Mutating a nanobody against a bacterial transporter protein

The starting design is a nanobody (VHH) modelled against a bacterial transporter protein, possibly a single domain of it.

Target: MSYLVATVKQIESCENLHIVAFDYRGQTLRMMSLDLADAIAIGTKVKLTIKPSHIALAKNFEGELSCSNQLQTTIVSITNGELLSAIKLDFLGTLLESIVTLSSSQRMDLRVGEEIVALIKASELSIDEVIND

Starting design: QVQLVESGGGLVQAGGSLRLSCAASGFTFSYYSMAWYRQAPGKEREWVAAIGSGGGTARYADSVKGRFTISRDNAKNTVYLQMNSLKPEDTAVYYCNVLVFDDSGEPPEYWGQGTQVTVSA

Predicted complex (target, then binder):
């Protein structure tokens, strides 16, 4: 699991559906939730989580993508298994992990030190816990 | 061993400018984002600015936007904070910060010793 600490910046609601925007060091992140806890309000500090298999990577791409979260990162580690490649990313001082197929990593010619965009759908970002400090 | 050494602090009048530097060693500097934090007496440490590994992505806390500029020189392993239009509220110890991946399983975070900035009215 990849984790990121952020502050709630905005909440938009329609019935049980919530679109929550967070601030992490000036970057806005968006989450879609159907069950937002009552304790979550603007200014709440939370630990966000995402599965490594839900982080896609893009490079040299021109166009528009529907993923609400498009994060500028740098590859700091690549670990190849038989079928999968684990890619560790620096994102504004937080470390994220993306798991892709080995064939995709090879086709994209991913290299340590390379800048790359991490893609996360709003539906695949979630709150792990509220941080009380 | 990762080391971060801040410099460039001092006493300056309100409206003045200072440039802070942070010399980094012990890791591949060009791979990692760098950040500046500050801590005023009696207050919690707060994030000020961050810059991505290539220098193209810079982010700022709302309190310093338009006045501070973060930059880096990857050939010199140095990150900078240019501080303009300084206010007494900017008085603090300024720290540079990096989180460096290693194989230990726990994400190590590194801090410098800090450099004092004092802004007089």
């Amino acid at each position: 699991m990849s984790y990121l600490v952020a502050t709630v910046k905005q909440i938009e609601s329609c019935e049980n559906l919530h679109i929550v925007a967070f601030d992490y060091r000036g970057q806005t992140l968006r989450m879609m939730s159907l069950d937002l806890a009552d304790a979550i309000a603007i200014g709440t500090k939370v630990k966000l989580t995402i599965k490594p298999s839900h982080i896609a990577l893009a490079k040299n791409f021109e166009g528009e993508l529907s993923c609400s979260n498009q994060l500028q990162t740098t590859i700091v580690s690549i670990t190849n298994g038989e079928l999968l490649s684990a890619i560790k990313l620096d994102f504004l001082g937080t470390l994220l992990e993306s798991i892709v197929t080995l064939s995709s990593s090879q086709r994209m010619d991913l290299r340590v030190g390379e800048e790359i965009v991490a893609l996360i759908k709003a539906s695949e970002l979630s709150i792990d816990e509220v941080i009380n400090d | 061993q990762v080391q971060l050494v801040e410099s460039g602090g001092g006493l300056v009048q309100a409206g003045g400018s200072l440039r802070l530097s942070c010399a980094a060693s012990g890791f591949t500097f060009s791979y990692y984002s760098m950040a500046w934090y500050r801590q005023a007496p009696g207050k919690e440490r707060e994030w000020v600015a961050a810059i991505g590994s290539g220098g193209g992505t810079a982010r700022y806390a709302d309190s310093v936007k338009g006045r501070f500029t973060i930059s880096r020189d990857n050939a010199k392993n140095t990150v900078y904070l240019q501080m303009n239009s300084l206010k007494p509220e900017d008085t603090a110890v300024y720290y540079c910060n990096v989180l460096v991946f290693d194989d230990s399983g726990e994400p190590p975070e590194y801090w410098g010793q800090g450099t004092q900035v004092t802004v007089s009215a």

Numbering is sequential along each chain, with no antibody scheme, and residues belong to the binder unless marked as the target's. In CDR1, Tyr31 lies against target Val112 and Gly113, while Tyr32 and Ser33 meet the strand carrying target Asp90. CDR2 reaches target Thr74 and Gln27, and CDR3 covers a strand surface around target Leu95. Framework Tyr37 and Trp47 hold Arg25 on a target loop. All structures and effects here are computed, not measured by experiment.

1. The binder is altered by L99N, replacing a CDR3 leucine that rests on target Leu95. Its predicted grip is thereby greatly tightened, and this design becomes the reference, the one on which new mutations are made and judged. Asn99 hydrogen-bonds to the backbone of target Gly93, while Phe101 loses contact with target Val76 and Ser77. The loop backbone probably suits an amide better than a hydrocarbon.

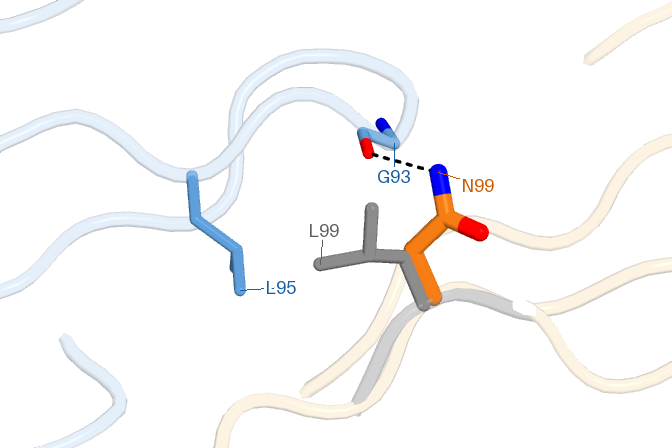
L99N beside target Gly93 and Leu95, with the old side chain gray, the new one orange and target residues blue. Dashes in these pictures mark polar contacts in a single prediction; the text follows the consensus of the predictions, so the two can differ.

2. S33R replaces a serine that hydrogen-bonds to target Asp90 and the backbone of target Leu92. This variant is predicted to bind far worse and is dropped. No reliable pose emerges. Arginine may be too long for this snug site, despite the nearby acid.

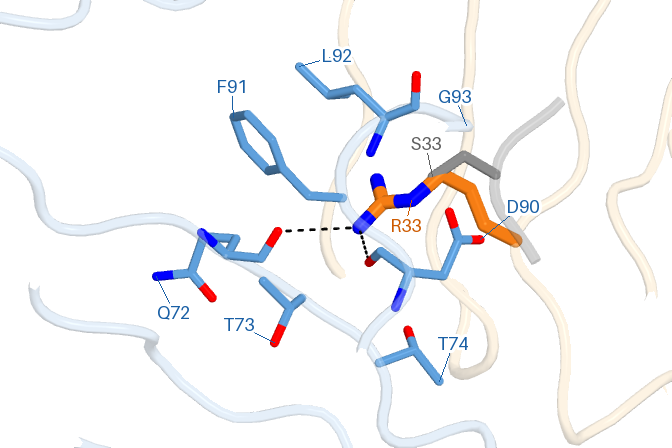
S33R among target Thr74, Asp90, Leu92 and Gly93.

3. S33T, S53K and F101D change that same serine, the CDR2 serine bonded to target Thr74, and the ring lying on target Lys88 and Leu95. The variant is about level with the reference in predicted binding and is not kept. Thr33 retains the bonds to target Asp90, Lys53 bonds to the backbone of target Gly113, and Asp101 pairs with target Lys88 and Ser77. The new polar contacts may simply offset those surrendered.

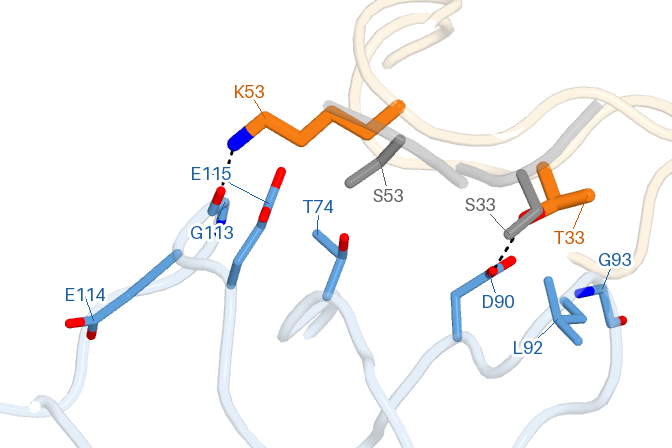
S33T and S53K with target Thr74, Asp90, Gly93 and Gly113.

4. S53N, N99G and F101L alter the residues bonded to target Thr74 and Gly93, plus the ring on target Lys88 and Leu95. What they produce is much weaker predicted binding, so the reference stands. The binder cannot be placed with confidence. Losing the Asn99 amide is a plausible cause, though it is not isolated.

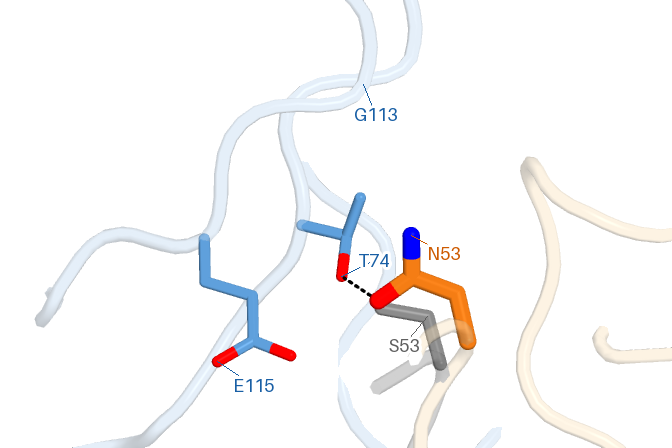
S53N near target Thr74, Gly113 and Glu115.

5. Y32L, A50P, G54L and F101Y come together. Tyr32 rests on target Val76 and Asp90, and Phe101 on target Lys88 and Leu95; Ala50 only grazes target Arg25 and Leu92, and Gly54 target Glu115. Under this variant, interaction is expected to be strongly disfavoured, and it is set aside. Pro50 and Leu54 gain packing and Tyr101 bonds to the target backbone, but Leu32 scarcely reaches the tyrosine's partners. The missing ring may outweigh these gains, although any of the mutations could contribute.

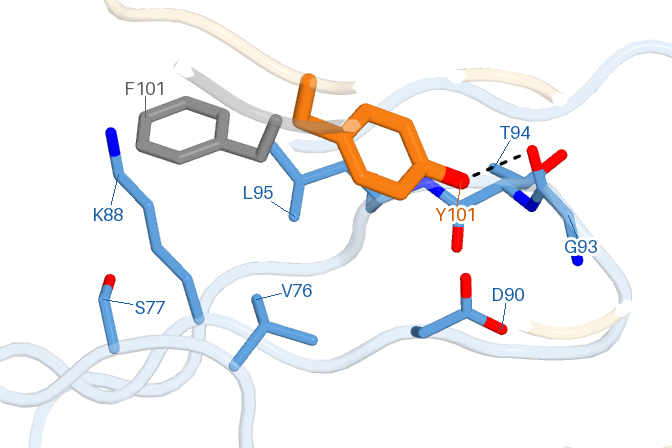
F101Y with target Lys88, Gly93, Thr94 and Leu95.

6. F101L alone trims the side chain on target Lys88 and Leu95. Put simply, the binder is predicted to stick much as before, and the reference stays. Leu101 keeps both partners, suggesting that aromaticity is unnecessary here. Elsewhere, Pro107 meets target Leu95, and Glu44 approaches the like-charged target Asp133.

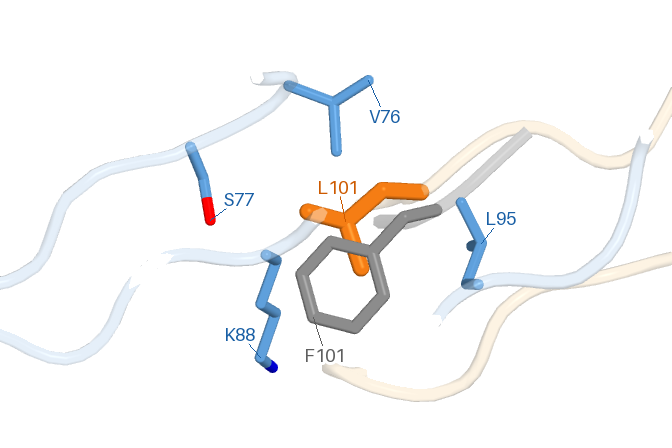
F101L beside target Val76, Ser77, Lys88 and Leu95.

7. The binder is altered by Y32N, N97D and V100Y, replacing the ring on target Val76 and Asp90 and CDR3 residues that brush target Arg25 and Leu95, respectively. Its modelled grip is greatly loosened, and the reference holds. Without a dependable pose, contacts cannot explain this, but removing Tyr32 is again a suspect.

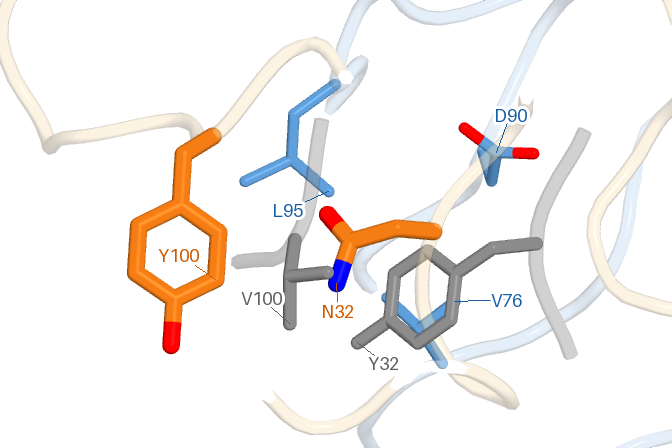
Y32N and V100Y near target Val76, Asp90 and Leu95.

8. S30G, N99D and V100I change a serine with no lasting contact, the amide bonded to target Gly93, and a valine skimming target Leu95. This design is computed to bind far worse and is discarded. Asp99 loses the hydrogen bond, Gly30 and Ile100 make no steady contact, and Tyr32 leaves target Val76. Aspartate's side chain cannot donate to a backbone carbonyl as asparagine's can, which may explain the loss.

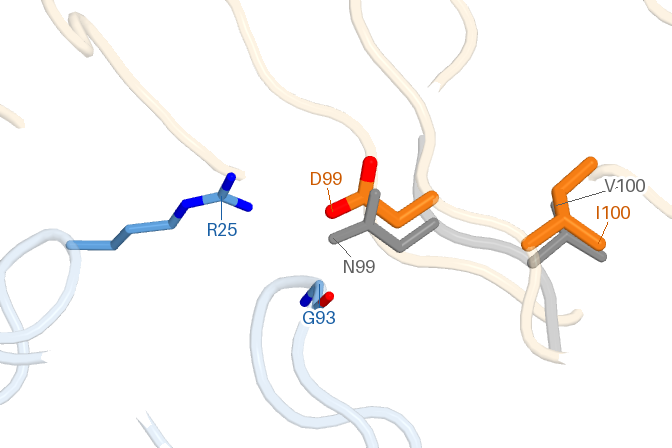
N99D and V100I with target Arg25 and Gly93.

9. T57S, A58T and F101P affect a threonine lightly touching target Gln72 and Leu92, an alanine without a target partner, and the ring on target Lys88 and Leu95. The variant is a far weaker predicted binder than the reference, which remains. Its placement is uncertain; proline may distort CDR3, but the CDR2 mutations cannot be excluded.

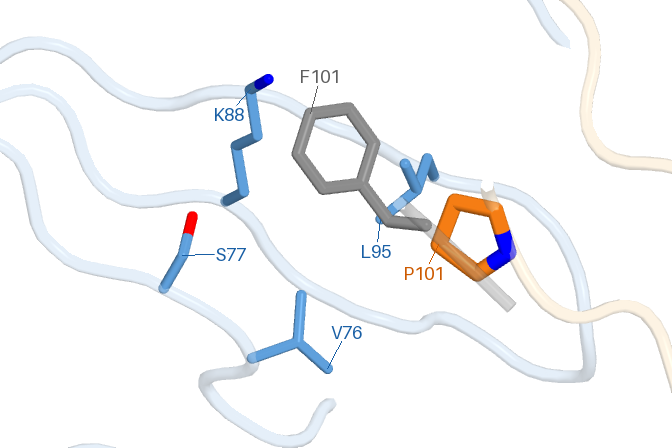
F101P beside target Val76, Ser77, Lys88 and Leu95.

10. S33R and F101Y return, at the contacts with target Asp90 and Leu95, alongside R59K. Arg59 lies across target Arg25, Gly26 and Leu92 and bonds to target Gln27. What the combination produces is much weaker computed binding, and it is dropped. There is no trustworthy pose, and design 2 suggests that S33R could be enough to cause this.

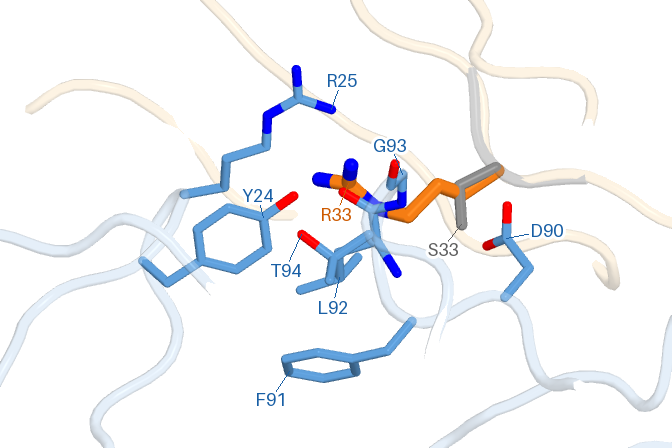
S33R, with the variant laid onto the earlier design's pose, near target Arg25, Asp90 and Leu92.

11. Y32G removes the side chain resting on target Val76 and Asp90. Under this variant, interaction is predicted to be strongly disfavoured, so Tyr32 stays. Gly32 holds no contact and the binder shifts: Ser33 loses some of its hydrogen bonds, and Ser53 moves from target Thr74 to target Asp90. The tyrosine probably helps seat CDR1, in keeping with designs 5 and 7.

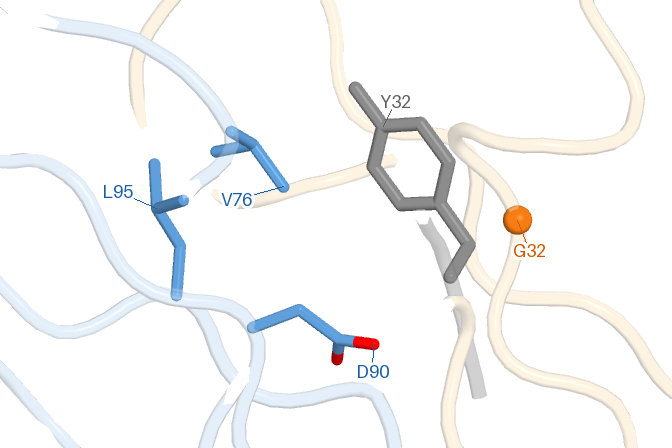
Y32G with target Val76, Asp90 and Leu95.

12. G56R, T57I and F101L replace a glycine with no stable contact, the threonine grazing target Gln72 and Leu92, and the ring on target Lys88 and Leu95. Put simply, they make the modelled binder stick more tightly, and it becomes the reference. Arg56 forms a salt bridge with target Glu115, Ile57 leans on target Gln72, and Leu101 adds target Val76 to its partners. Since F101L alone changes little, the CDR2 pair likely drives the gain.

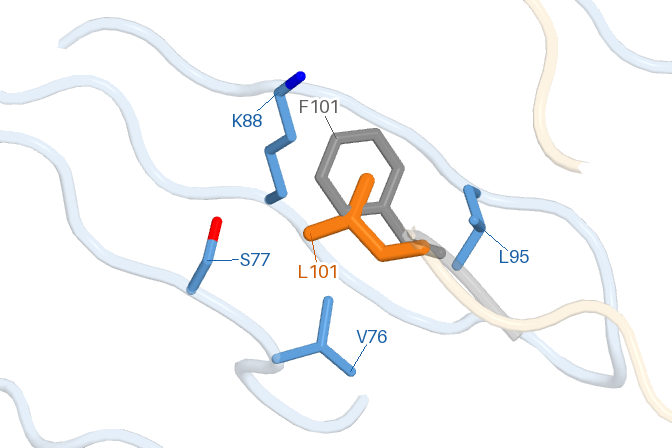
F101L among target Val76, Ser77, Lys88 and Leu95.

13. The binder is altered by G54I, at the edge of target Glu115, and by R56G and L101F, which revert the residues contacting target Glu115 and Val76. Its predicted grip is sharply loosened, and the reference is retained. Ile54 presses against target Glu115, but the salt bridge is gone and Phe101 misses target Val76. A hydrocarbon is probably a poor substitute for a positive charge beside this carboxylate.

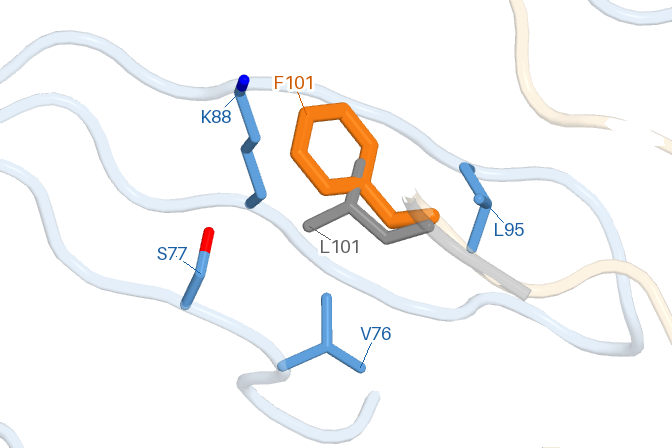
L101F near target Val76, Ser77, Lys88 and Leu95.

14. S53P, A58T and D103S change the serine bonded to target Thr74 and two residues lacking steady contacts. The variant is expected to bind far worse and is not kept. Pro53 touches target Thr74 without the hydrogen bond, while Thr58 and Ser103 remain unengaged. Design 3 tolerates losing that bond, so proline's rigidity may matter more, or perhaps A58T, shared with design 9.

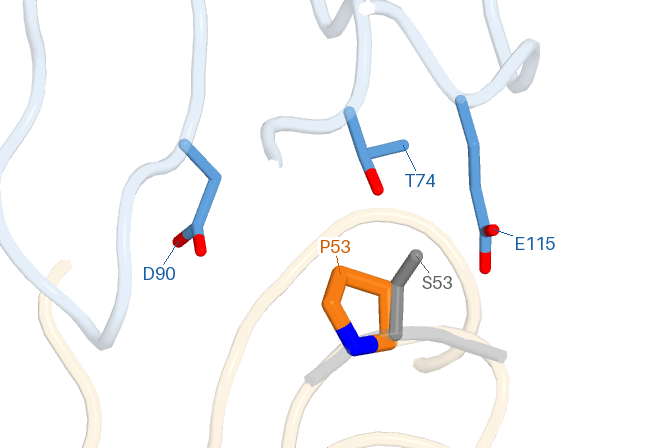
S53P with target Thr74, Asp90 and Glu115.

15. M34V, G52S, S53G and G54S are combined. Met34 has no regular target partner, Gly52 and Gly54 skim target Leu92 and Glu115 respectively, and Ser53 bonds to target Thr74. The variant is a stronger predicted binder than the reference and replaces it. Ser54 hydrogen-bonds to target Glu115, and Ser33 gains a bond to the backbone of target Gly93; Val34, Ser52 and Gly53 make no lasting contact. The new bonds, perhaps helped by a reshaped CDR2, seem to outweigh the lost one, though no mutation can be credited alone.

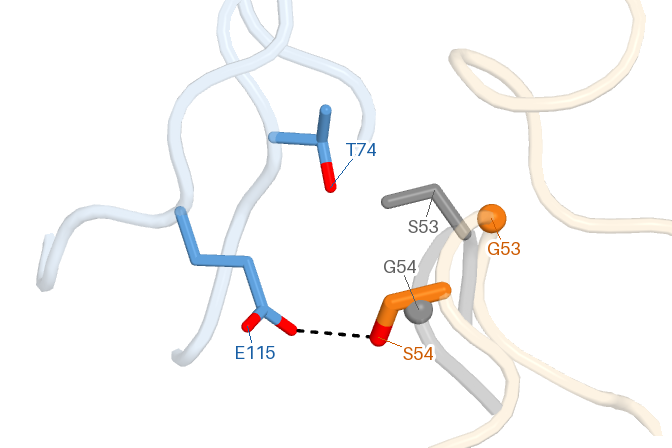
S53G and G54S beside target Thr74 and Glu115.

Design 15 is the best overall, with a confidently modelled interface and far better predicted binding than the start. It carries M34V, G52S, S53G, G54S, G56R, T57I, L99N and F101L.

Final design: QVQLVESGGGLVQAGGSLRLSCAASGFTFSYYSVAWYRQAPGKEREWVAAISGSGRIARYADSVKGRFTISRDNAKNTVYLQMNSLKPEDTAVYYCNVNVLDDSGEPPEYWGQGTQVTVSA

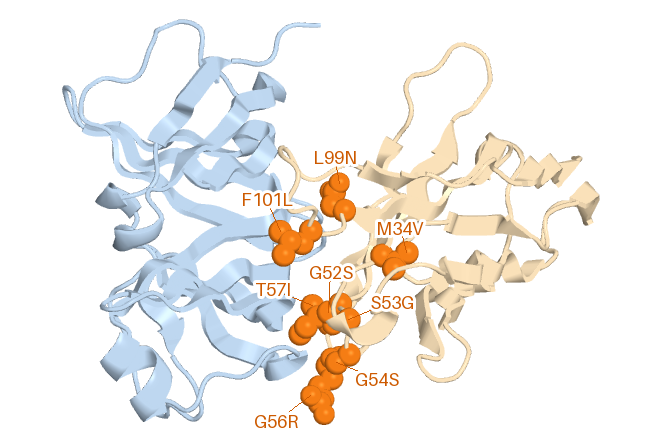
The final complex, with the target pale blue, the binder pale orange and side chains that differ from the start as orange spheres.

The predictions favour a binder that satisfies target Asp90 and the backbone of the neighbouring loop, using a small hydroxyl side chain at position 33 and asparagine at 99. They favour tyrosine at 32 over target Val76, and leucine or phenylalanine at 101 against target Lys88 and Leu95. In CDR2, on evidence from combined mutations, they favour Ser54 and Arg56 as partners for target Glu115, and Ile57 against target Gln72; the bond to target Thr74 appears dispensable. Tyr31 stays on target Val112, and Tyr37, Trp47 and Arg59 stay around target Arg25, though none is tested alone.

The predictions argue most directly against arginine at 33 and against stripping the ring from 32. Less certainly, they discourage aspartate or glycine at 99, bulky hydrocarbons at 54, and proline at 50, 53 or 101.